Designing an antibody Fv against the Lactobacillus toxin RelE

The target was the addiction module toxin RelE from Lactobacillus: MCKKKLKFEMYERLNGHNEFYEYLNSLTVKEQAKLLSLIKQVELNGISVAVQQHWIGVIDSDIFKLRARFSNKRMRGLYFHVDDGKYVITHGFSKTTKKMPLRENKHAHDIRNEYYERKNYE

The starting design was this Fv: VH: EVQLVESGGDLVKPGGSLKLSCAASGFTDYFAASSWVRQTPDKRLEWVATINNNGGETYYPDSVKGRFTISRDNAKNTLYLQMSSLKSEDSAMYYCARNGFTIFDSFAYWGQGTLVTVSA VL: DIVMTQSPSSLTVTAGEKVTMSCTSSQSLYDSDFNIIYLTWYQQKPGQPPKVLIYWASNRESGVPDRFTGSGSGTDFTLTISSVQAEDLAVYYCQNVKDDLYTFGGGTKLELK

Folding the sequences together gives this model.
């Protein structure tokens, strides 16, 4: 029995910026590998396992986070669910405090809104 | 299709210098690290250098640190390895390699290699 | 440094036989945070560069036949070919991909009678 394929996509803004890709480019090779490997593990194992393993977390009803760590770098990717099996990563950042920065959550919502407004033109 | 093509391998004397090039095409990789891996005549594989996609971070094993410098020119899609103070144990087939999009910690793409021979 | 040791150095078998080769690491390649074993197997056919065969100890790369199986735990790993075919003539390498040094095993050469 085949599982439905999970797919995380990186959003490209209307202005041409792929903010998650730009975040990845700010990381070392091993930090990049860790964050990308986490995404692959979520795709391979599914959401239920990813929650159980603490690879992902909830920000609010619409925005969720990918959680990776390498050495002292706490890496995050914010994403939202579009439809069955499809997830869109809005951007990434390195967490410097224990609390989730409010500006990153707002930014993820701004990108989600842009995504759905863009879909209306299609 | 993805392609990596190495060049610049040659016969050099011990203590000499050589610069290898690797031309890349068909990649849309935004975030893939690029590396040089060598294969000695006894068929052993040894990683010798890695550079991140924007050139800001470089990594080397102790065996070549201080003698080899990896660099890249993203406008030309070209990777370089500057080798100096060459020793006979540096004789090998030098491969250009890149990490994969789905296996980011492994060398998913390889060129055909360029041969370096260090001999008196 | 993580030392990778492969055995045997060579194997000679008849097509259709089952083949098992070993790889050991001097330190654990397991990462409990992501449940990943950082071991890669490469296949290098004569006159060709290496190619990824198995990643994370047990996952087949796209296009790799089902007869190739990777297994193992933190320090002890095996690659099994359930029924060797003529095109499997190659040298097989294991590689640590857990640390920054990317160390390789010495290789196992597979020869066919």
């Amino acid at each position: 029995m085949c599982k439905k394929k999970l797919k995380f996509e990186m959003y490209e803004r209307l202005n041409g910026h792929n903010e998650f890709y730009e975040y990845l480019n700010s990381l070392t090779v091993k930090e990049q590998a860790k964050l990308l490997s986490l995404i692959k593990q979520v795709e391979l194992n599914g959401i239920s396992v990813a929650v159980q393993q603490h690879w992902i977390g909830v920000i609010d009803s619409d925005i969720f986070k990918l959680r990776a760590r390498f050495s002292n770098k706490r890496m995050r990717g914010l994403y939202f669910h579009v439809d069955d099996g499809k997830y869109v990563i809005t951007h990434g950042f390195s967490k410097t405090t224990k609390k989730m920065p409010l500006r990153e959550n707002k930014h993820a919502h701004d990108i989600r809104n842009e995504y759905y407004e863009r879909k209306n033109y299609e | 299709e993805v392609q990596l093509v190495e060049s610049g391998g040659d016969l050099v004397k011990p203590g000499g210098s050589l610069k290898l090039s690797c031309a890349a095409s068909g990649f849309t990789d935004y975030f893939a690290a690029s590396s040089w891996v060598r294969q000695t005549p006894d068929k052993r594989l040894e990683w010798v250098a890695t550079i991140n996609n924007n050139g800001g971070e470089t990594y080397y094993p102790d065996s070549v640190k201080g003698r080899f410098t990896i660099s890249r020119d993203n406008a030309k899609n070209t990777l370089y390895l500057q080798m100096s103070s060459l020793k006979s144990e540096d004789s090998a087939m030098y491969y250009c390699a890149r990490n994969g999009f789905t296996i980011f910690d492994s060398f998913a793409y390889w060129g055909q290699g360029t041969l370096v021979t260090v001999s008196a | 440094d993580i030392v990778m040791t492969q055995s045997p150095s060579s194997l000679t078998v008849t097509a259709g036989e089952k083949v098992t080769m070993s790889c050991t690491s001097s330190q654990s390649l397991y990462d409990s945070d992501f449940n990943i074993i950082y071991l890669t197997w490469y296949q290098q056919k004569p006159g060709q560069p290496p190619k990824v065969l198995i990643y994370w100890a047990s996952n087949r790369e796209s296009g790799v036949p089902d007869r190739f199986t990777g297994s193992g735990s933190g320090t002890d790993f095996t690659l099994t070919i359930s029924s060797v075919q003529a095109e499997d003539l190659a040298v097989y390498y294991c590689q640590n991909v857990k640390d920054d040094l990317y160390t390789f095993g010495g290789g196992t050469k597979l020869e066919l009678k």

Binder residues carry the prefix H: or L: for the heavy or light chain, while target residues have none, and numbering is sequential along each chain. Every structure and binding outcome here came from prediction, and nothing was measured.

The site was mostly helical, running from Y21 to N45, with M10 and F70 on neighbouring strands and N18 and W55 in loops. It mixed hydrophobic side chains with lysines and amides. At the start, heavy CDR1 and CDR2 lay around Y21, N25 and V29, heavy CDR3 met A33, and the light chain covered the stretch from K30 to L44. Each step was built on the best design so far, the incumbent, and compared with it.

1. The first replacements were F to V at position H:104 and Y to W at position L:55. H:F104 had rested on A33, and the framework residue L:Y55 had grazed K40 and L44. The pair was predicted to be neutral and was not kept. H:V104 met L36 and S37 instead, L:W55 lay more fully on K40 and L44, and H:F101 reached M10. The gains may simply have balanced the lost packing on A33.

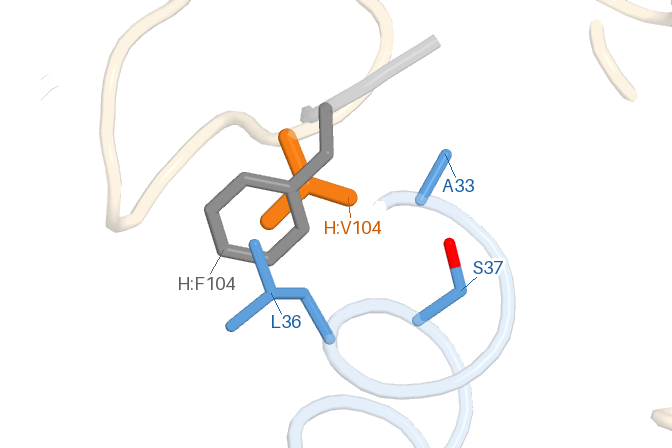
F to V at position H:104 beside A33, L36 and S37, with the old side chain gray, the new one orange and target residues blue. Each close-up shows one of several predicted models, with close polar atoms joined by dashes; the text goes by what most predictions agree on, which may be fewer bonds.

2. Next came D to E at position H:105 and F to R at position L:34. H:D105 had no stable partner, whereas L:F34 lay against K34, L38 and A68 and made a backbone hydrogen bond to Q41. These were predicted to be tolerated, without gain, so the incumbent stayed. H:E105 hydrogen-bonded to S37. L:R34 retained the K34, L38 and Q41 contacts and added a bond to the R69 backbone. Its long aliphatic stem probably stood in for part of the ring.

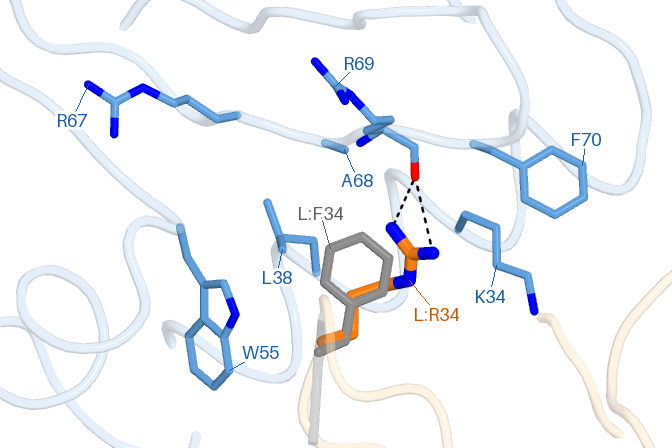
F to R at position L:34, with K34, L38, A68 and R69 among the surrounding residues.

3. This step combined F to I at position H:31, T to Y at position H:102, I to V at position H:103 and I to V at position L:36. H:F31 had covered M10, Y21 and L24, and L:I36 had leaned on Q41, while neither CDR3 residue had a steady contact. The set was predicted to boost binding greatly and became the incumbent. H:Y102 spread across M10, L36, I39 and K40, H:V103 met K40, and H:F101 settled onto M10 and Y21. H:I31 only brushed Y21, and L:V36 stayed on Q41. CDR3 had apparently taken over and extended the hydrophobic packing, although no single replacement could be credited.

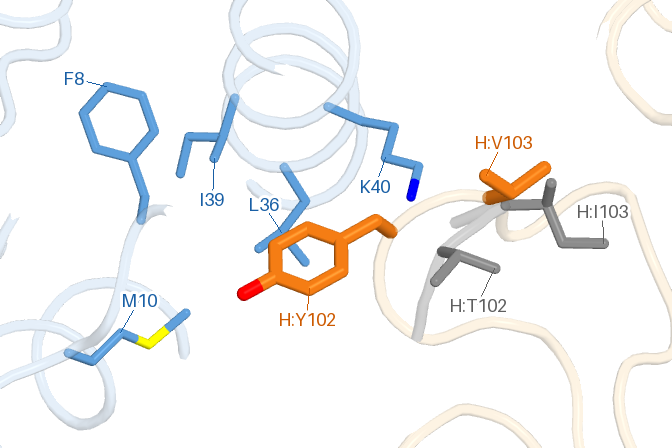
T to Y at position H:102 and I to V at position H:103, near M10, L36, I39 and K40.

4. Light CDR1 received F to L at position L:34 and V to N at position L:36. L:F34 now sat on A33, K34 and F70, and L:V36 on Q41. The predicted effect was neutral, and both were dropped. L:L34 lay on K34, S37 and L38 and kept the backbone bond to Q41, which L:N36 scarcely reached. H:E57 and H:Y59 gained contacts around T28 and V29. Leucine seemed an adequate substitute for the ring, perhaps helped by those distant adjustments.

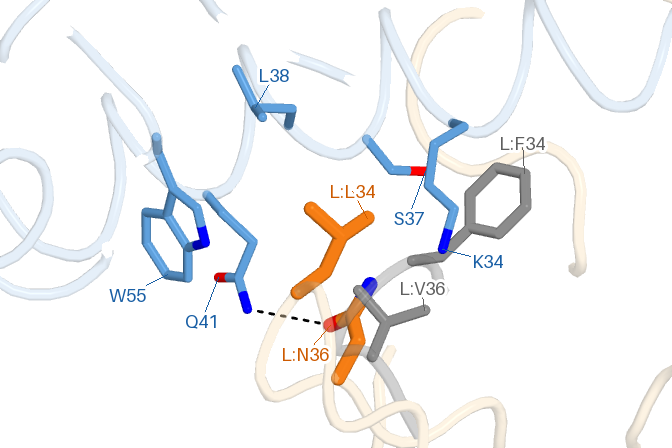
F to L at position L:34 and V to N at position L:36 near K34, S37, L38 and Q41, with the old binder superposed on the new pose.

5. The replacements were Y to T at position H:59, Y to R at position H:102, V to S at position H:103 and N to S at position L:59. H:Y102 had covered the patch around L36 and H:V103 had met K40, while H:Y59 and L:N59 only skimmed V29 and L44, respectively. This was predicted to be severely damaging and was rejected. No reliable pose emerged, so new contacts could not be read. Putting a positive charge on hydrophobic surface beside K40 was a plausible cause.

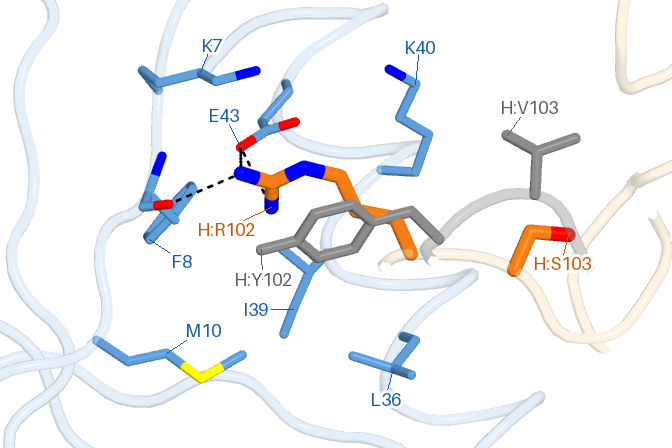
Y to R at position H:102 and V to S at position H:103, shown with M10, L36, I39, K40 and E43.

6. The heavy chain took I to F at position H:31, N to H at positions H:52 and H:53, and Y to E at position H:102. H:I31 had brushed Y21, H:N52 had touched V29, H:N53 had hydrogen-bonded to N25, and H:Y102 had covered M10, L36, I39 and K40. Together they were predicted to impair binding, and the incumbent stood. H:F31 lay on Y21, L24 and N25, H:H52 stayed on V29, and H:H53 bonded to Q32 instead. H:E102 gave up M10 and I39 and came close to E43. Lost packing and like-charge repulsion probably outweighed the restored ring at H:31.

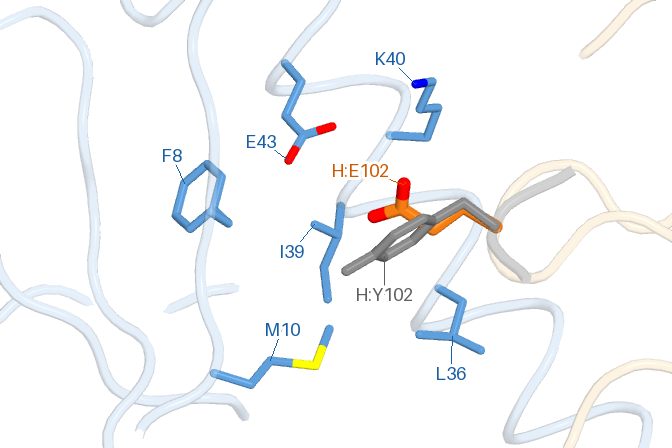
Y to E at position H:102, with L36, K40 and E43 among the residues drawn.

7. This step introduced N to L at positions H:52 and H:54, E to D at position H:57 and Y to N at position L:55. H:N52 and H:E57 had flanked V29, H:N54 had lightly touched N25, and L:Y55 had come to rest on K40 and L44. Binding was predicted to diminish sharply, and none was carried forward. The complex could not be placed with confidence. Leucines may have suited the partly polar edge near N25 poorly, or the ring at L:55 may have been missed.

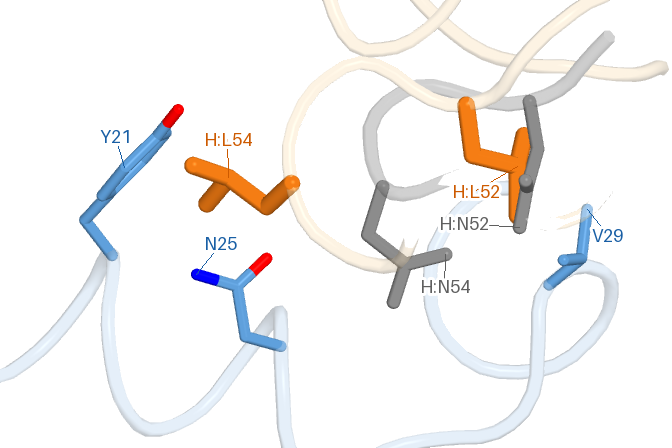
N to L at positions H:52 and H:54, beside Y21, N25 and V29.

8. The pair here was Y to K at position H:30 and F to W at position L:34. H:Y30 had lain on M10 and Y21 and hydrogen-bonded to N18, while L:F34 had met A33, K34 and F70. It was predicted to be strongly deleterious and was discarded. H:K30 found no lasting partner, although H:I31 moved onto Y21. L:W34 still packed, now on K34, L38 and A68, which made the lost tyrosine the likelier cause.

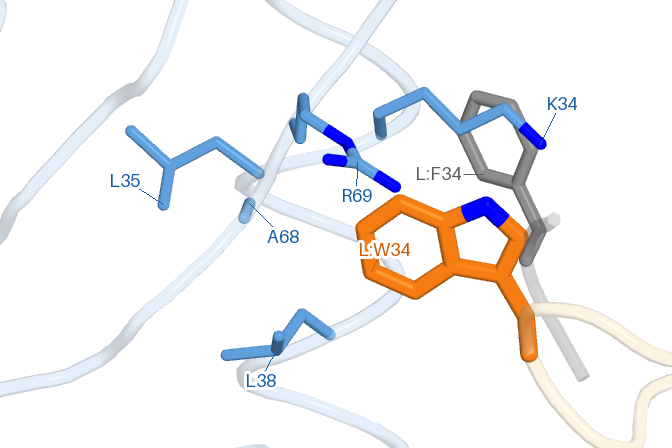
F to W at position L:34 near K34, L38 and A68, with the old binder overlaid on the new pose.

9. Next were F to S at position H:101 and F to E at position L:34. The first ring had been seated on M10, Y21 and L36, the second on A33, K34 and F70. The prediction was that binding would be badly impaired, so the incumbent remained. There was no trustworthy pose to inspect. Both chains had probably lost hydrophobic burial, and any attraction between glutamate and K34 seemed unable to repay it.

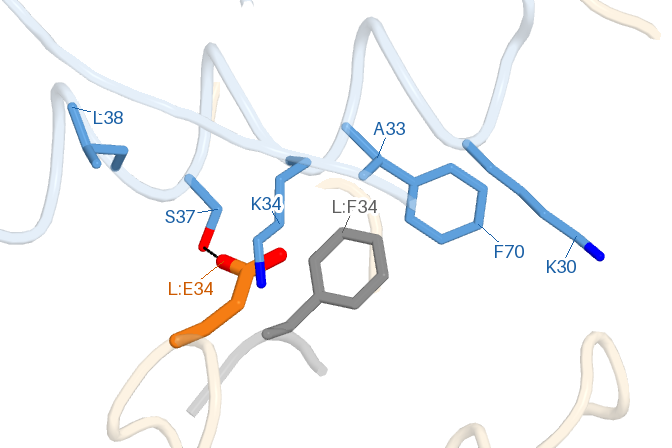
F to E at position L:34, shown with K30, A33, K34 and F70.

10. This step paired Y to V at position H:102 with N to F at position L:35. H:Y102 had spanned M10, L36, I39 and K40, and L:N35 had made glancing contact with Q41 and W55. The result was predicted to be highly damaging and was set aside. H:V102 reached only K40, and H:Y30 slipped off Y21, which H:D29 now touched. L:F35 made a backbone bond to Q41. Valine was hydrophobic but presumably too short to cover the patch.

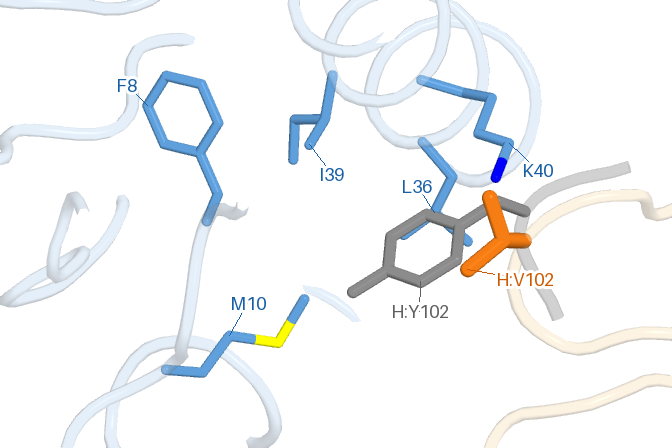
Y to V at position H:102, facing F8, M10, L36, I39 and K40.

11. Heavy CDR1 received Y to F at position H:30 and I to Y at position H:31. H:Y30 had combined packing on M10 and Y21 with its bond to N18, and H:I31 had grazed Y21. The two were predicted to diminish binding and were not retained. H:F30 preserved the packing and touched N18 without bonding to it, while H:Y31 remained marginal. This suggested that the hydroxyl mattered, though a cost from the bulkier neighbour was also possible.

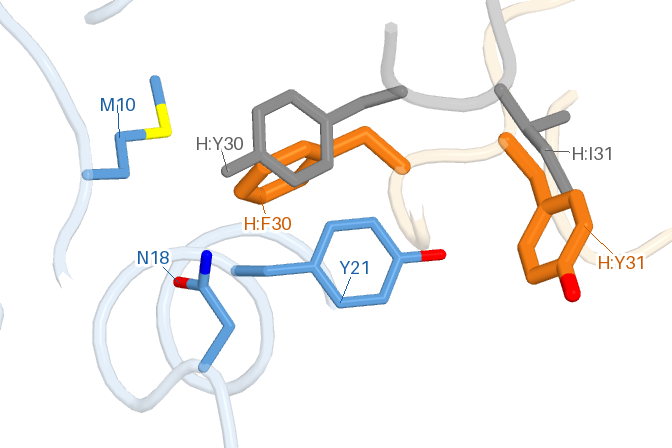
Y to F at position H:30 and I to Y at position H:31, beside M10, N18 and Y21.

12. The light chain took N to Y at position L:59 and V to Y at position L:97. L:N59 had only just reached L44, and L:V97 had no consistent contact. This pair was predicted to be beneficial, and it became the incumbent. L:Y59 packed against L44, and L:Y97 brushed K30. The longer aromatic side chains probably extended the interface at its edges, with L44 offering the clearer gain.

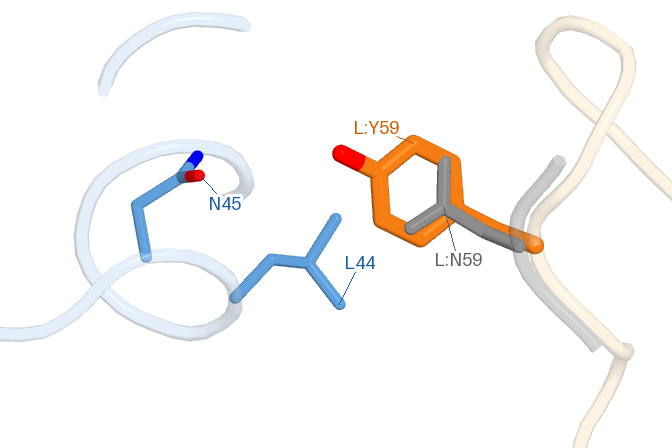
N to Y at position L:59, next to L44 and N45.

13. Then came A to D at position H:108 and N to E at position L:35. H:A108 had made no steady contact, and L:N35 had skimmed Q41 and W55. The design was predicted to improve binding and took over as incumbent. L:E35 hydrogen-bonded to W55 and made a backbone bond to Q41, while L:F34 lost its own. L:D33 gained packing on F70, and L:Y59 a bond to N45. Glutamate's extra reach may have let it accept a bond from the indole. H:D108 stayed clear of the target, so contacts did not explain any part it played.

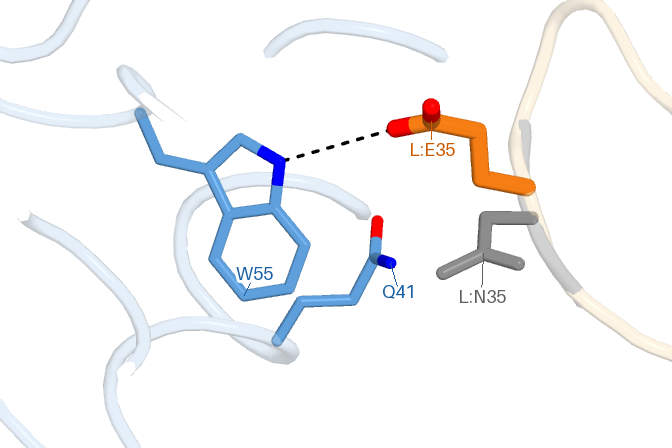
N to E at position L:35, alongside Q41 and W55.

14. This step combined Y to E at position H:30, Y to H at position H:59, F to S at position H:101 and D to L at position L:33. H:Y30 and H:F101 had shared M10 and Y21, reaching N18 and L36 respectively. H:Y59 had grazed V29, and L:D33 had touched F70 and made a backbone bond to K34. The set was predicted to be very deleterious and was rejected. H:E30 and H:S101 kept only faint contacts, H:H59 had no steady one, and L:L33 preserved the old ones. H:I31 moved onto Y21 and L36 but apparently could not replace the two rings.

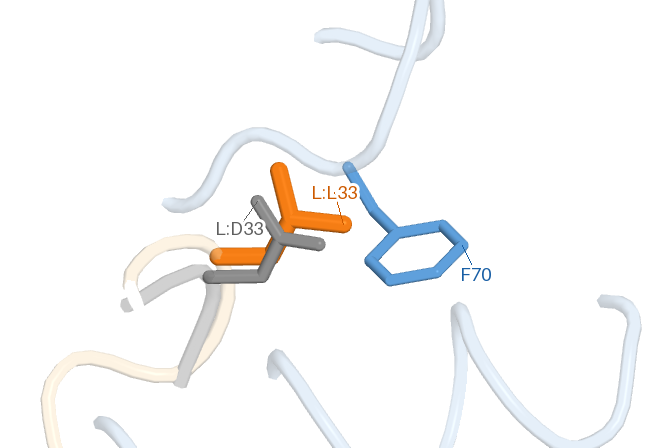
D to L at position L:33, beside F70.

15. The replacements were Y to K at position H:30, I to M at position H:31, Y to W at position H:102 and Y to N at position L:59. H:Y30 had engaged M10, N18 and Y21, with H:I31 marginal at Y21. H:Y102 had covered M10, L36 and K40, and L:Y59 had met L44 and N45. Binding was predicted to be impaired, leaving the incumbent in place. H:K30 and L:N59 hardly reached the target, and L:D33 left F70. However, H:M31 spread over Y21, L24, N25 and Q32, and H:W102 covered the old patch plus I39. These may have cushioned the loss, which was milder than with H:K30 in step 8.

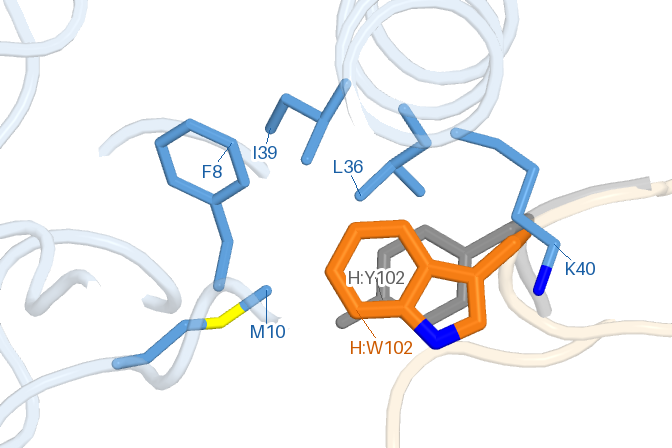
Y to W at position H:102, against M10, L36, I39 and K40.

16. This step made Y to N at position H:30 and Y to H at position L:97. H:Y30 had held M10, N18 and Y21, and L:Y97 by now hydrogen-bonded to K30. The pair was predicted to diminish binding steeply and was not kept. H:N30 only grazed Y21, and L:H97 lost K30. Although H:I31 gained Y21, H:F101 left it, H:Y102 left M10, and L:E35 lost its bond to W55. These wider losses suggested that the tyrosines had helped steady the whole pose.

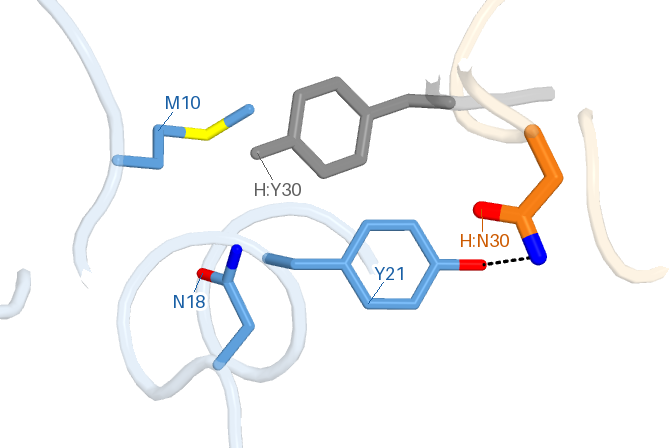
Y to N at position H:30, near M10, N18 and Y21.

The best design came from step 13 and carried the replacements of steps 3, 12 and 13. It had a confidently modelled interface and was predicted to bind far better than the start: VH: EVQLVESGGDLVKPGGSLKLSCAASGFTDYIAASSWVRQTPDKRLEWVATINNNGGETYYPDSVKGRFTISRDNAKNTLYLQMSSLKSEDSAMYYCARNGFYVFDSFDYWGQGTLVTVSA VL: DIVMTQSPSSLTVTAGEKVTMSCTSSQSLYDSDFEVIYLTWYQQKPGQPPKVLIYWASYRESGVPDRFTGSGSGTDFTLTISSVQAEDLAVYYCQNYKDDLYTFGGGTKLELK

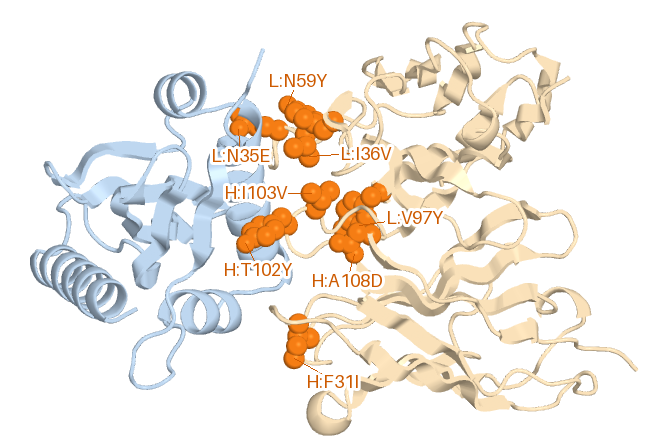
The whole final complex, with the target pale blue, the binder pale orange and side chains that differ from the start as orange spheres.

The predictions favored, above all, aromatic cover of the surface formed by M10, Y21 and L36. That meant tyrosine at H:30, with its hydroxyl reaching N18, phenylalanine at H:101, and a large ring at H:102 extending to K40. Tryptophan also packed at H:102, but was never tested alone. Nearby, the favored design kept H:N52 and H:E57 on V29, H:N53 bonded to N25, and H:V103 on K40.

On the light chain, the predictions favored the rings of L:Y55, L:W56 and L:Y59 along K40 to L44, and glutamate at L:35 toward W55. L:Y97 and L:D100 met K30 with a hydrogen bond and a salt bridge. L:34 and H:104 looked more permissive, accepting leucine or arginine at the former and valine at the latter.

The replacements to avoid were small or charged side chains at H:30, H:101 and H:102. Every design that altered H:Y30 or H:F101, or removed the ring at H:102, was predicted to bind worse, although each also carried other replacements.